Scientist: A proline in a loop marks one side of this site, near a helix that carries both hydrophobic and charged side chains. The target is a Stage 0 sporulation protein A homolog from Eubacteriales, possibly just one domain, and the binder is an 84-residue minibinder.

Target sequence: MKRVLLINDSKLENAIMKDMLSSINYEVSTTDEYHAIKAVQDFCPDYIITNYIMKEINGDQLAAVIKVQYPNVKCIISSSNPIDIGNFDRKKINAVIKTPIDRNELKRVLENVSNENAAKQVDSEAIESNKHCNKCGKLLDFNFGTYFFCPFCGNKI

Starting binder: DLAAEVLALPRDRRERRVARRALRVYGAQLPGRERRAFYRALAEHFRYIGAYRRDHPDASRREVRALVRRWLRALLEDFGLEPQ

Predicted structure:
């Protein structure tokens, strides 16, 4: 069974999307942007669906961080506003969806992402920053910009 | 207005009672802009309940009531409100 991690700071939106995805036979876990990296480690999702605009980190930046360590995870951005996938790095972002979304369209998006070969462009050997988080010790990759919080433990950097 | 929009969305008398109670009990606890955001979220909640009914025409009344409660609890949590 395919696994989807929902990353949103809204409990309501997470609950609605979880119930929708469960109804089309996905295993679902929910988190917010502060706990997302640990949730990826613990849940091992095949897909993430992250809200675009979040308080501490935007979903595209979060997805890029996740892709560095988990290059096979499919990353989907969700937004209540129209957004164009052309605004994102296709090596990191596999699809965008506009909410509210109906069940059949959500199913179609996930199936289309599963069939794409975009994940074959692996950026795992990308330039690594030598900086480590001063709390958890994990290596931080600054190729995607400045971290305000450690993506692994949430410590402010 | 947003309160009228919320009350117009439920098609079931019991769901409409839940909406009315949510506006009366919880809306009054929130100041201006946050109250408007709560009303928008409450409208979204009932729009999704309507979509669920369309997608599951054979869903029992008990099943739908459970979703109404679960999603309302999640919405209240988003606004730091305790269920009553």
């Amino acid at each position: 069974m395919k696994r989807v991690l929902l990353i949103n700071d809204s409990k309501l939106e997470n609950a609605i999307m979880k119930d929708m995805l469960s109804s089309i036979n996905y295993e679902v876990s929910t988190t917010d942007e502060y706990h997302a990296i640990k949730a990826v480690q613990d849940f091992c999702p095949d897909y993430i669906i992250t809200n675009y605009i979040m308080k501490e980190i935007n979903g595209d930046q979060l997805a890029a961080v996740i892709k560095v360590q988990y290059p096979n995870v499919k990353c989907i951005i969700s937004s209540s506003n129209p957004i164009d996938i052309g605004n994102f790095d296709r090596k990191k972002i596999n699809a965008v969806i506009k909410t509210p979304i109906d069940r059949n369209e959500l199913k179609r998006v996930l199936e289309n992402v599963s069939n794409e070969n975009a994940a074959k462009q692996v950026d795992s050997e990308a330039i690594e920053s030598n900086k480590h988080c001063n709390k958890c010790g994990k290596l931080l990759d600054f190729n995607f910009g400045t971290y305000f919080f450690c993506p692994f433990c949430g410590n402010k950097i | 207005d947003l309160a009228a929009e919320v009350l117009a969305l439920p098609r079931d008398r019991r769901e409409r009672r839940v909406a009315r109670r949510a506006l009366r009990v919880y809306g009054a606890q929130l100041p201006g802009r946050e109250r408007r955001a709560f009303y928008r979220a409450l409208a979204e909640h009932f729009r999704y309940i309507g979509a669920y009914r369309r997608d599951h025409p054979d869903a029992s009344r008990r099943e739908v009531r459970a979703l109404v409660r679960r999603w309302l609890r999640a919405l209240l949590e988003d606004f730091g409100l305790e269920p009553q």

Colleague: All the structures and binding effects here are predicted by a model, so none is an experimental finding. The binder begins with its third and fourth helices against the target. Each mutant is compared with the baseline, meaning the best design so far.

Scientist: What happens with the binder's Tyr48 to Val in helix 3, together with Arg70 to Leu in helix 4?

Colleague: That mutant is far less likely to bind, by the model, and has no reliable placement. In the baseline, Tyr48 rests against the target's Ile16, Met20 and Pro100, and Arg70 forms a salt bridge with its Asp19. Valine is shorter and leucine is uncharged, so either replacement could be responsible.

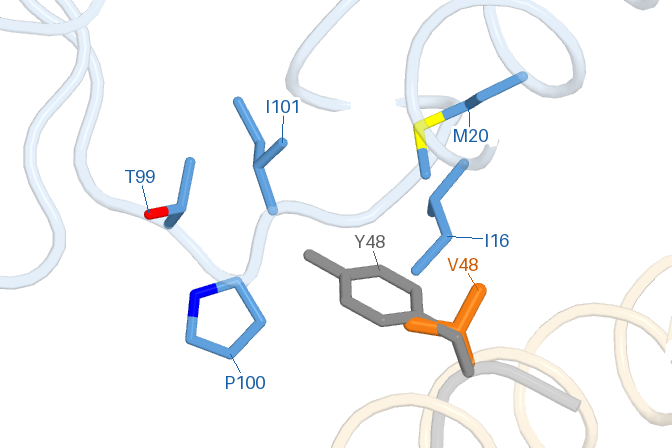
Tyr48 to Val, overlaid on the baseline pose near Ile16, Met20 and Pro100, with the old side chain gray, the new one orange and target residues blue. The close-ups each come from a single predicted structure, whose polar contacts are dashed; the text counts only contacts that most of the models share.

Scientist: And Ala41 to Asp in helix 3, with His56 to Met in the following loop?

Colleague: Predicted affinity is higher, and this becomes the baseline. Position 41 only grazes the target's Leu12 before and after. Met56 lies against the target's Arg103, where histidine makes a hydrogen bond, and the binder's Leu67 gains contact with Asp19. The two replacements cannot be credited separately.

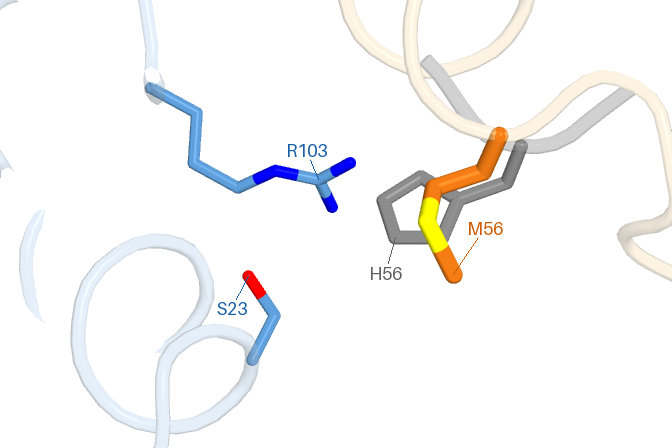
His56 to Met beside the target's Ser23 and Arg103.

Scientist: What about Arg70 to Asn alone?

Colleague: It is predicted to be severely damaging, and the binder has no dependable pose. Asparagine is neutral and much shorter than arginine, which suggests that the salt bridge to the target's Asp19 helps anchor helix 4.

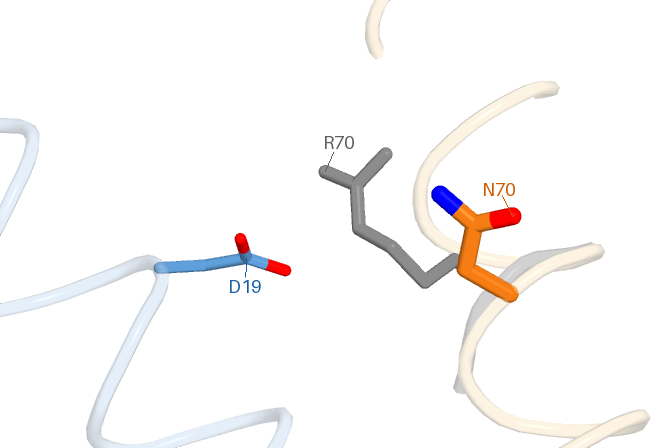
Arg70 to Asn, superimposed on the baseline pose near the target's Asp19.

Scientist: How does Ala51 to Ile, in helix 3, fare?

Colleague: The predicted effect is strongly positive, so Ile51 joins the baseline. Alanine has no consistent contact, whereas isoleucine reaches the target's Asp102. The binder's Asp55 also gains a hydrogen bond to the backbone of Arg103, although it comes near the like charge of Asp102. The larger side chain probably fills a gap against this target loop.

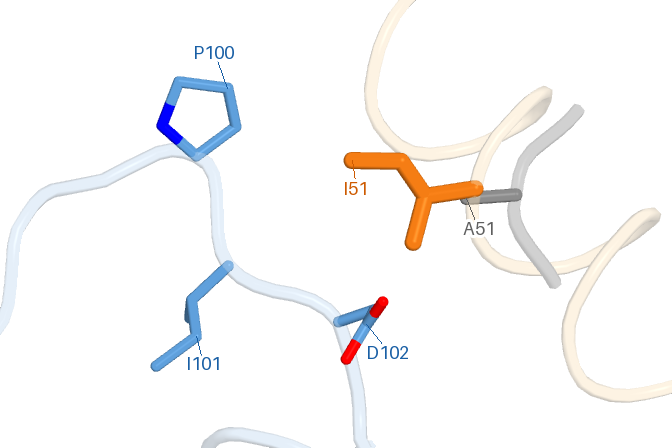
Ala51 to Ile next to the target's Pro100, Ile101 and Asp102.

Scientist: Take Arg70 to Lys, Leu75 to Arg and Asp78 to Glu, all in helix 4.

Colleague: Binding is much less likely, by the model, and no trustworthy pose emerges. In the baseline, Leu75 touches the target's Leu12, while Asp78 hydrogen-bonds to Ser10 and the backbone of Lys11 and Leu12. Lysine and glutamate keep the original charges but alter the reach, and Arg75 brings charge to a hydrophobic contact. Any of these could matter.

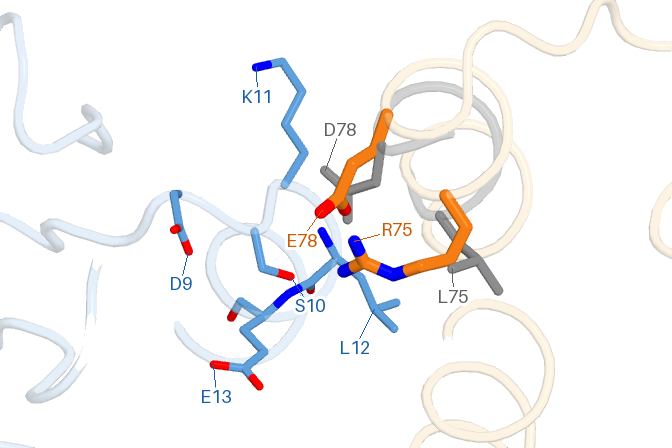
Asp78 to Glu and Leu75 to Arg, placed on the baseline pose beside the target's Asp9 through Glu13.

Scientist: What does Trp71 to Met with Asp78 to Asn do in that same helix?

Colleague: Predicted affinity is far lower, with the binder's position again uncertain. Trp71 covers the target's Ala15 and Ile16 and donates a hydrogen bond to Asp19, whereas methionine has neither the broad ring nor the donor. Asparagine keeps aspartate's shape but lacks the charge that suits backbone NH groups. Their shares of the loss are unknown.

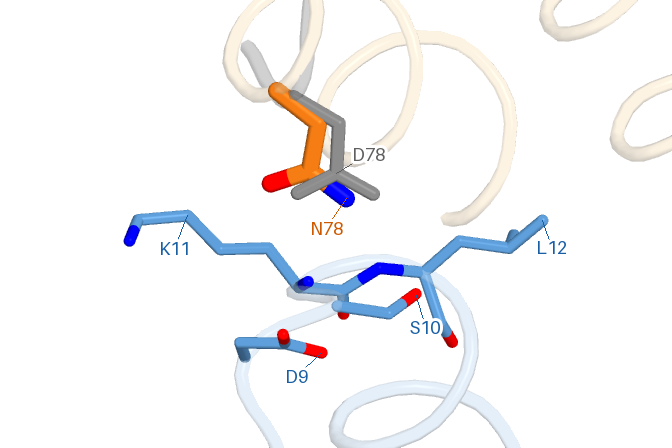
Asp78 to Asn, overlaid on the baseline pose near the target's Ser10, Lys11 and Leu12.

Scientist: Suppose we take Glu44 to Gln in helix 3, Met56 to His in the loop and Leu67 to Val in helix 4.

Colleague: This set is predicted to be advantageous, and all three carry forward. The pose shifts, and Gln44 settles against the target's Pro100, which glutamate only brushes. The restored His56 hydrogen-bonds to Arg103, as does the backbone of Asp55. Val67 has no steady contact, and packing is lost between the binder's His45 and Leu12 and between Trp71 and Asp19. A neutral residue at 44 may sit more comfortably near the target's Glu13, but its effect is not isolated.

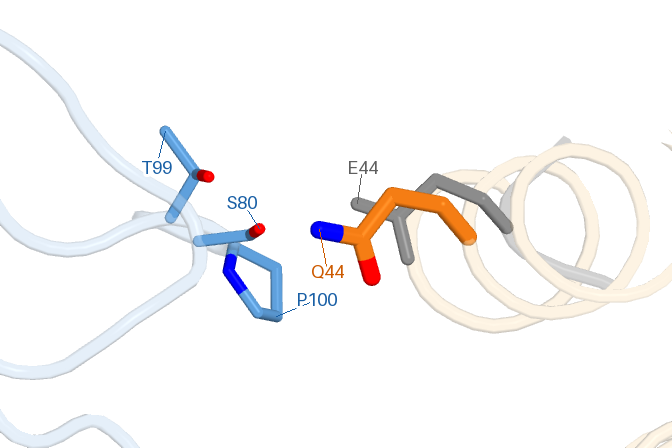
Glu44 to Gln near the target's Ser80, Thr99 and Pro100.

Scientist: What about Asp55 to Gln, toward the end of helix 3, with Leu75 to Phe?

Colleague: The predicted effect is negative. Gln55 removes the like-charge pairing with the target's Asp102 and keeps the hydrogen bonds to Arg103, and Phe75 still meets Leu12. However, the binder's Gln44 comes off Pro100. Relieving an apparent repulsion is not enough in this combination.

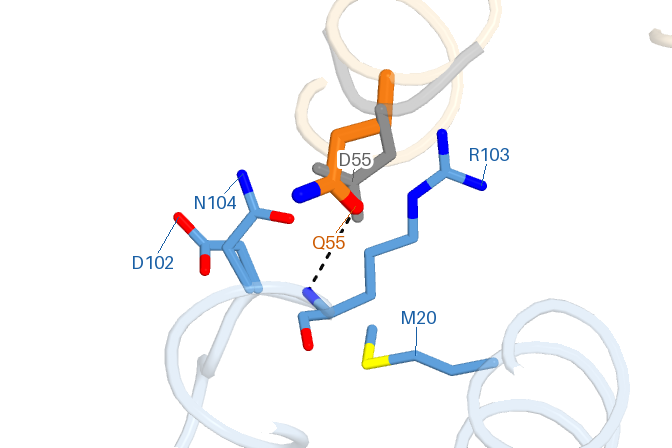
Asp55 to Gln beside the target's Asp102 and Arg103.

Scientist: And Trp71 to Arg by itself?

Colleague: The model makes it less likely to bind. Arginine forms a salt bridge with the target's Asp19 and touches Leu12 and Ile16, but it gives up Ala15. The pose moves, and the binder's Arg47 loses its contact with Pro100. I infer that a broad ring with a hydrogen-bond donor fits this partly hydrophobic spot better than another positive charge.

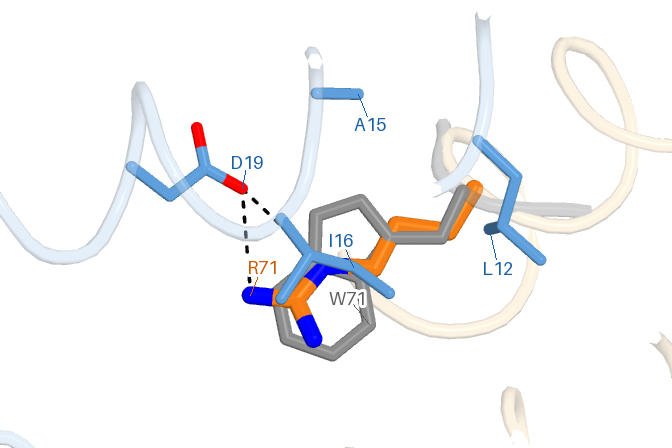
Trp71 to Arg among the target's Leu12, Ala15, Ile16 and Asp19.

Scientist: How about Asp55 to Trp, Arg70 to Asn and Asp78 to Leu?

Colleague: They are predicted to be highly damaging, and the model cannot place the binder with confidence. Asn70 is already very costly alone, so this says little about the others. Leucine cannot accept Asp78's hydrogen bonds, and tryptophan adds considerable bulk near the target's Arg103.

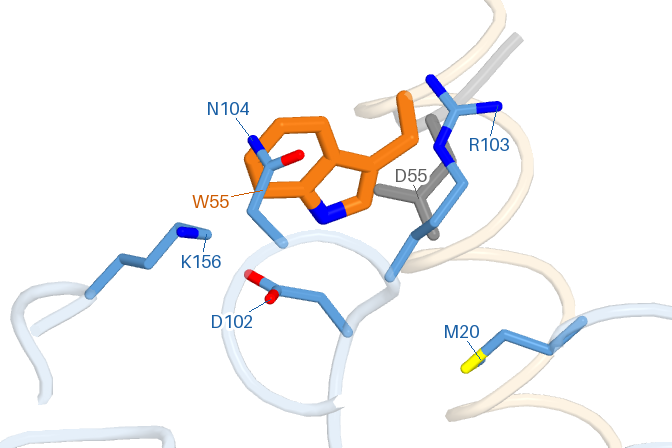
Asp55 to Trp, superimposed on the baseline pose near the target's Asp102 and Arg103.

Scientist: What if Gln44 to Glu, Ile51 to Ala and Val67 to Leu restore those starting residues?

Colleague: Predicted affinity is much lower. Glu44 leaves the target's Pro100 and lies near the like-charged Glu13, while Ala51 loses isoleucine's contacts with Pro100 and Asp102. In the shifted pose, Leu67 and Trp71 pack against Asp19, but Arg47 leaves Pro100 and His56 loses its bond to Arg103. This agrees with the earlier gain from Ile51, though three things change here.

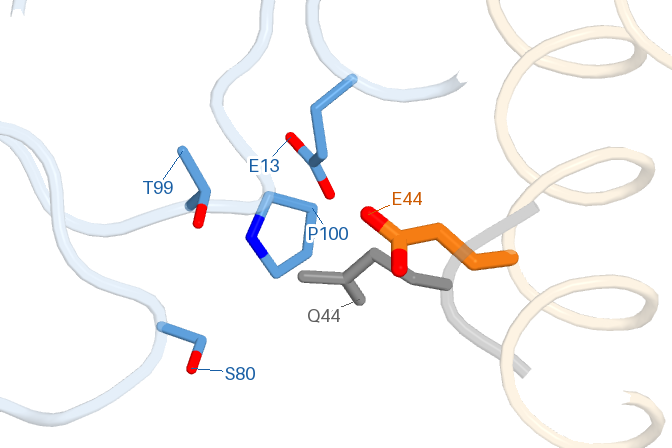
Gln44 to Glu near the target's Glu13, Thr99 and Pro100.

Scientist: What comes of Gln44 to Ala with Ala74 to Leu, in helix 4?

Colleague: The pair has a negative predicted effect. Ala44 no longer reaches the target's Pro100, while Leu74 keeps alanine's contact with Lys11 and adds Leu12. The binder's Arg54 gains a salt bridge to Asp102, but His56 loses its bond to Arg103 and Trp71 leaves Ala15. The new contacts apparently fail to make up for the lost ones.

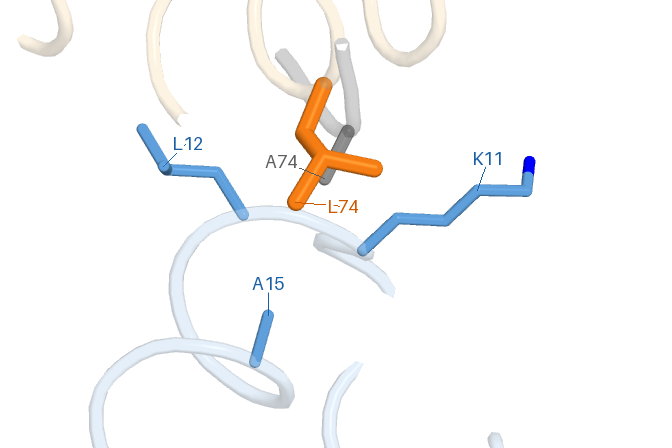
Ala74 to Leu beside the target's Lys11, Leu12 and Ala15.

Scientist: Consider Arg54 to Glu and Asp55 to Val in helix 3, plus Arg70 to His.

Colleague: This mutant is far less likely to bind, by the model. Position 54 has no steady contact either way. Val55 touches the target's Asp102 and Arg103 without the former hydrogen bonds, and Gln44 slips off Pro100. His70 offers Asp19 a hydrogen bond in place of the salt bridge. That fits a preference for arginine at 70, although the other replacements may contribute.

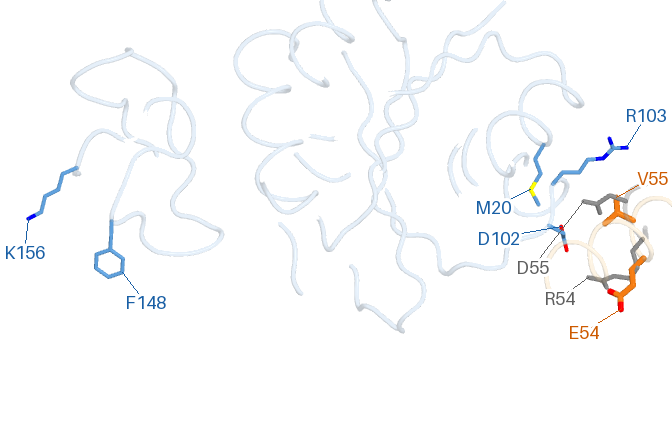
Asp55 to Val and Arg54 to Glu near the target's Asp102, Arg103 and Lys156.

Scientist: And Ala74 to Met alone?

Colleague: It is predicted to be very damaging. Methionine trades the target's Lys11 for Leu12 and Ala15. Farther away, Tyr48 loses a hydrogen bond to the backbone of Ile101, and His56 loses its bond to Arg103. New links from Gln44 to Thr99's backbone and from Arg54 to Asp102 do not compensate. This particular side chain seems to disturb how the whole binder sits.

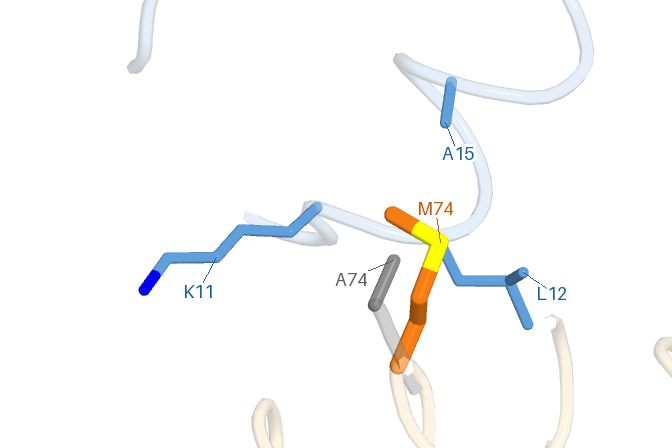
Ala74 to Met against the target's Lys11, Leu12 and Ala15.

Scientist: What about Tyr48 to Phe, Trp71 to Phe and Ala74 to Tyr?

Colleague: Predicted affinity is lower. The pose shifts, with Phe48 leaving the target's Met20 and reaching Glu13, Met17 and Thr99. Phe71 adds Leu12, Tyr74 spans Lys11, Leu12 and Ala15, and Gln44 hydrogen-bonds to Thr99. But the phenylalanines cannot make the original hydrogen bonds to Ile101 and Asp19. The Arg70 salt bridge and His56 bond also disappear, and the binder's Asp41 nears the like charge of Glu13. Broader packing appears to be a poor exchange for those polar links.

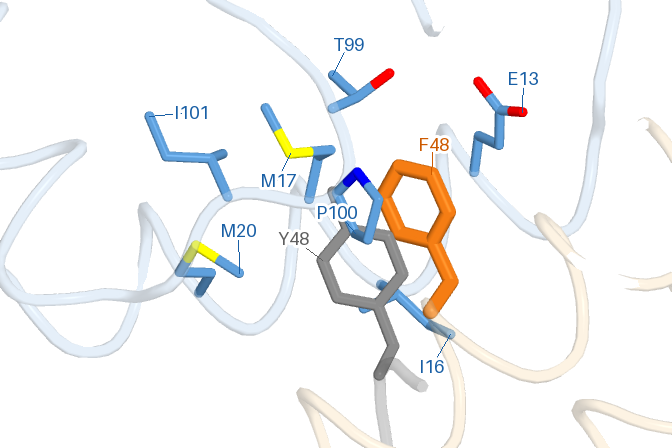
Tyr48 to Phe among the target's Ile16, Met17, Met20, Pro100 and Ile101.

Scientist: How do Asp55 to Glu, His56 to Gln and Trp71 to Gln compare?

Colleague: Their predicted effect is strongly negative. Glu55 keeps both the bonds to the target's Arg103 and the like charge near Asp102, while Gln56 touches Arg103 without a hydrogen bond. Gln71 meets Leu12 and Ile16 but loses Ala15 and the bond to Asp19. Both Gln44 and Arg47 leave Pro100. Losing tryptophan plausibly contributes, given the result with arginine there.

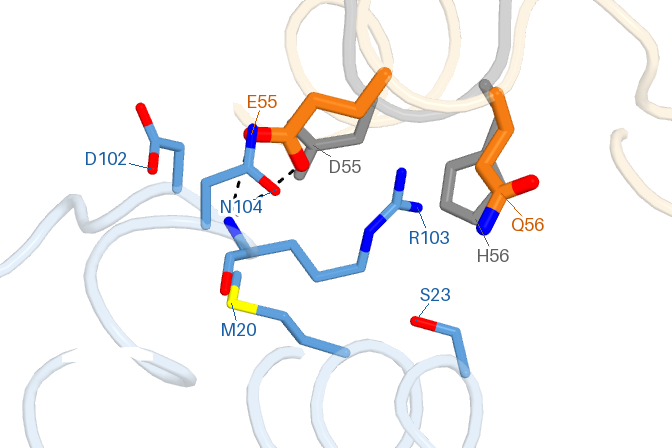
Asp55 to Glu and His56 to Gln near the target's Ser23, Asp102 and Arg103.

Scientist: What happens with Asp41 to Met and Ala74 to Tyr?

Colleague: The pair is predicted to be tolerated, with about the same affinity, so the baseline stays. Met41 contacts the target's Glu13, where aspartate only grazes Leu12. Tyr74 keeps Lys11 and adds Leu12 and Ala15, while Trp71's packing moves from Ala15 to Asp19. Size alone therefore seems not to explain methionine's cost at 74, though Met41 could be masking a penalty.

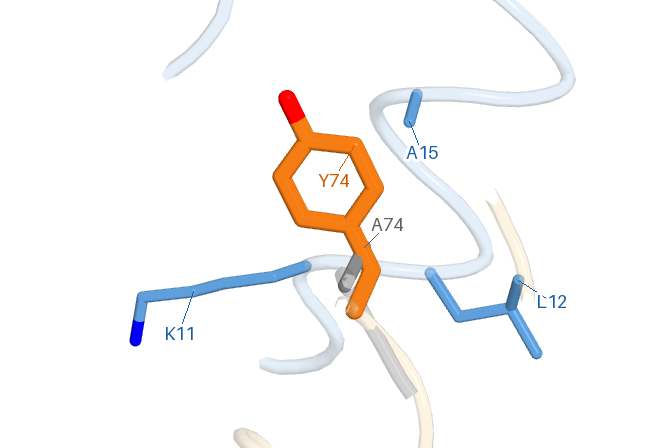
Ala74 to Tyr beside the target's Lys11, Leu12 and Ala15.

Scientist: And Ala74 to Leu with Asp78 to His?

Colleague: By the model, binding is much less likely. His78 only skims the target's Asp9 and Ser10, losing aspartate's hydrogen bonds. Leu74 moves off Lys11 onto Leu12, and Trp71 loses Ala15 and its bond to Asp19. A small carboxylate probably suits the start of this target helix, although Asp78 is never replaced alone.

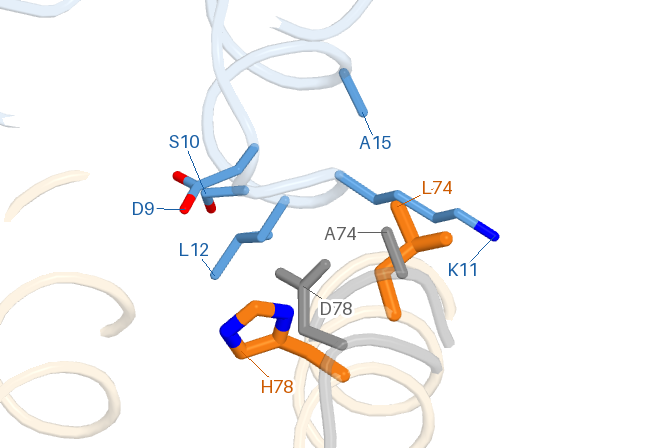
Asp78 to His and Ala74 to Leu near the target's Asp9, Ser10, Lys11 and Leu12.

Scientist: Which design comes out best overall?

Colleague: The one carrying Ala41 to Asp, Glu44 to Gln, Ala51 to Ile and Leu67 to Val. Its predicted affinity is far higher than the starting binder's, and its interface is modelled with confidence.

Final binder: DLAAEVLALPRDRRERRVARRALRVYGAQLPGRERRAFYRDLAQHFRYIGIYRRDHPDASRREVRAVVRRWLRALLEDFGLEPQ

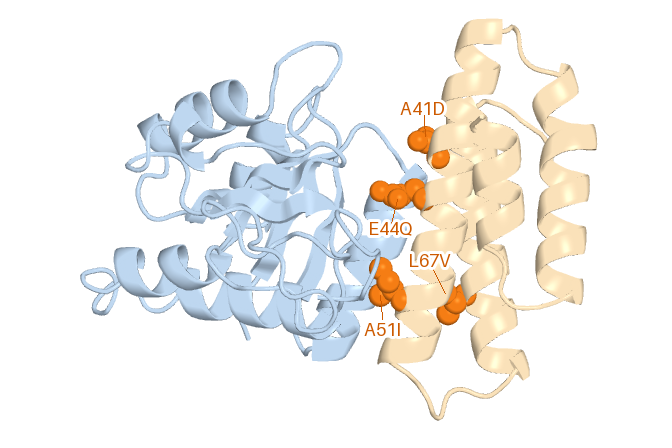
The final complex, with the target pale blue, the binder pale orange and side chains that differ from the start as orange spheres.

Scientist: So what does this target want from a binder?

Colleague: Along the target's helix, the predictions favor Arg70 for a salt bridge to Asp19, and Trp71 for a ring that covers Ala15 and Ile16 while bonding to Asp19. At the target's loop, they favor the larger hydrophobic Ile51 against Pro100 and Asp102. Single replacements support all three choices.

With evidence only from combinations, they favor Tyr48 across Ile16, Met20 and Pro100, with its bond to Ile101, and neutral Gln44 against Pro100. The same holds for Leu75 on Leu12, the short, acidic Asp78 bonding around Ser10 to Leu12, and Asp55 and His56 bonding to Arg103. Alanine suffices at 74, beside Lys11.

They argue against methionine at 74, shrinking 51 back to alanine, replacing Arg70 or Trp71, and gaining packing at the expense of the hydrogen bonds that appear to hold the binder in place.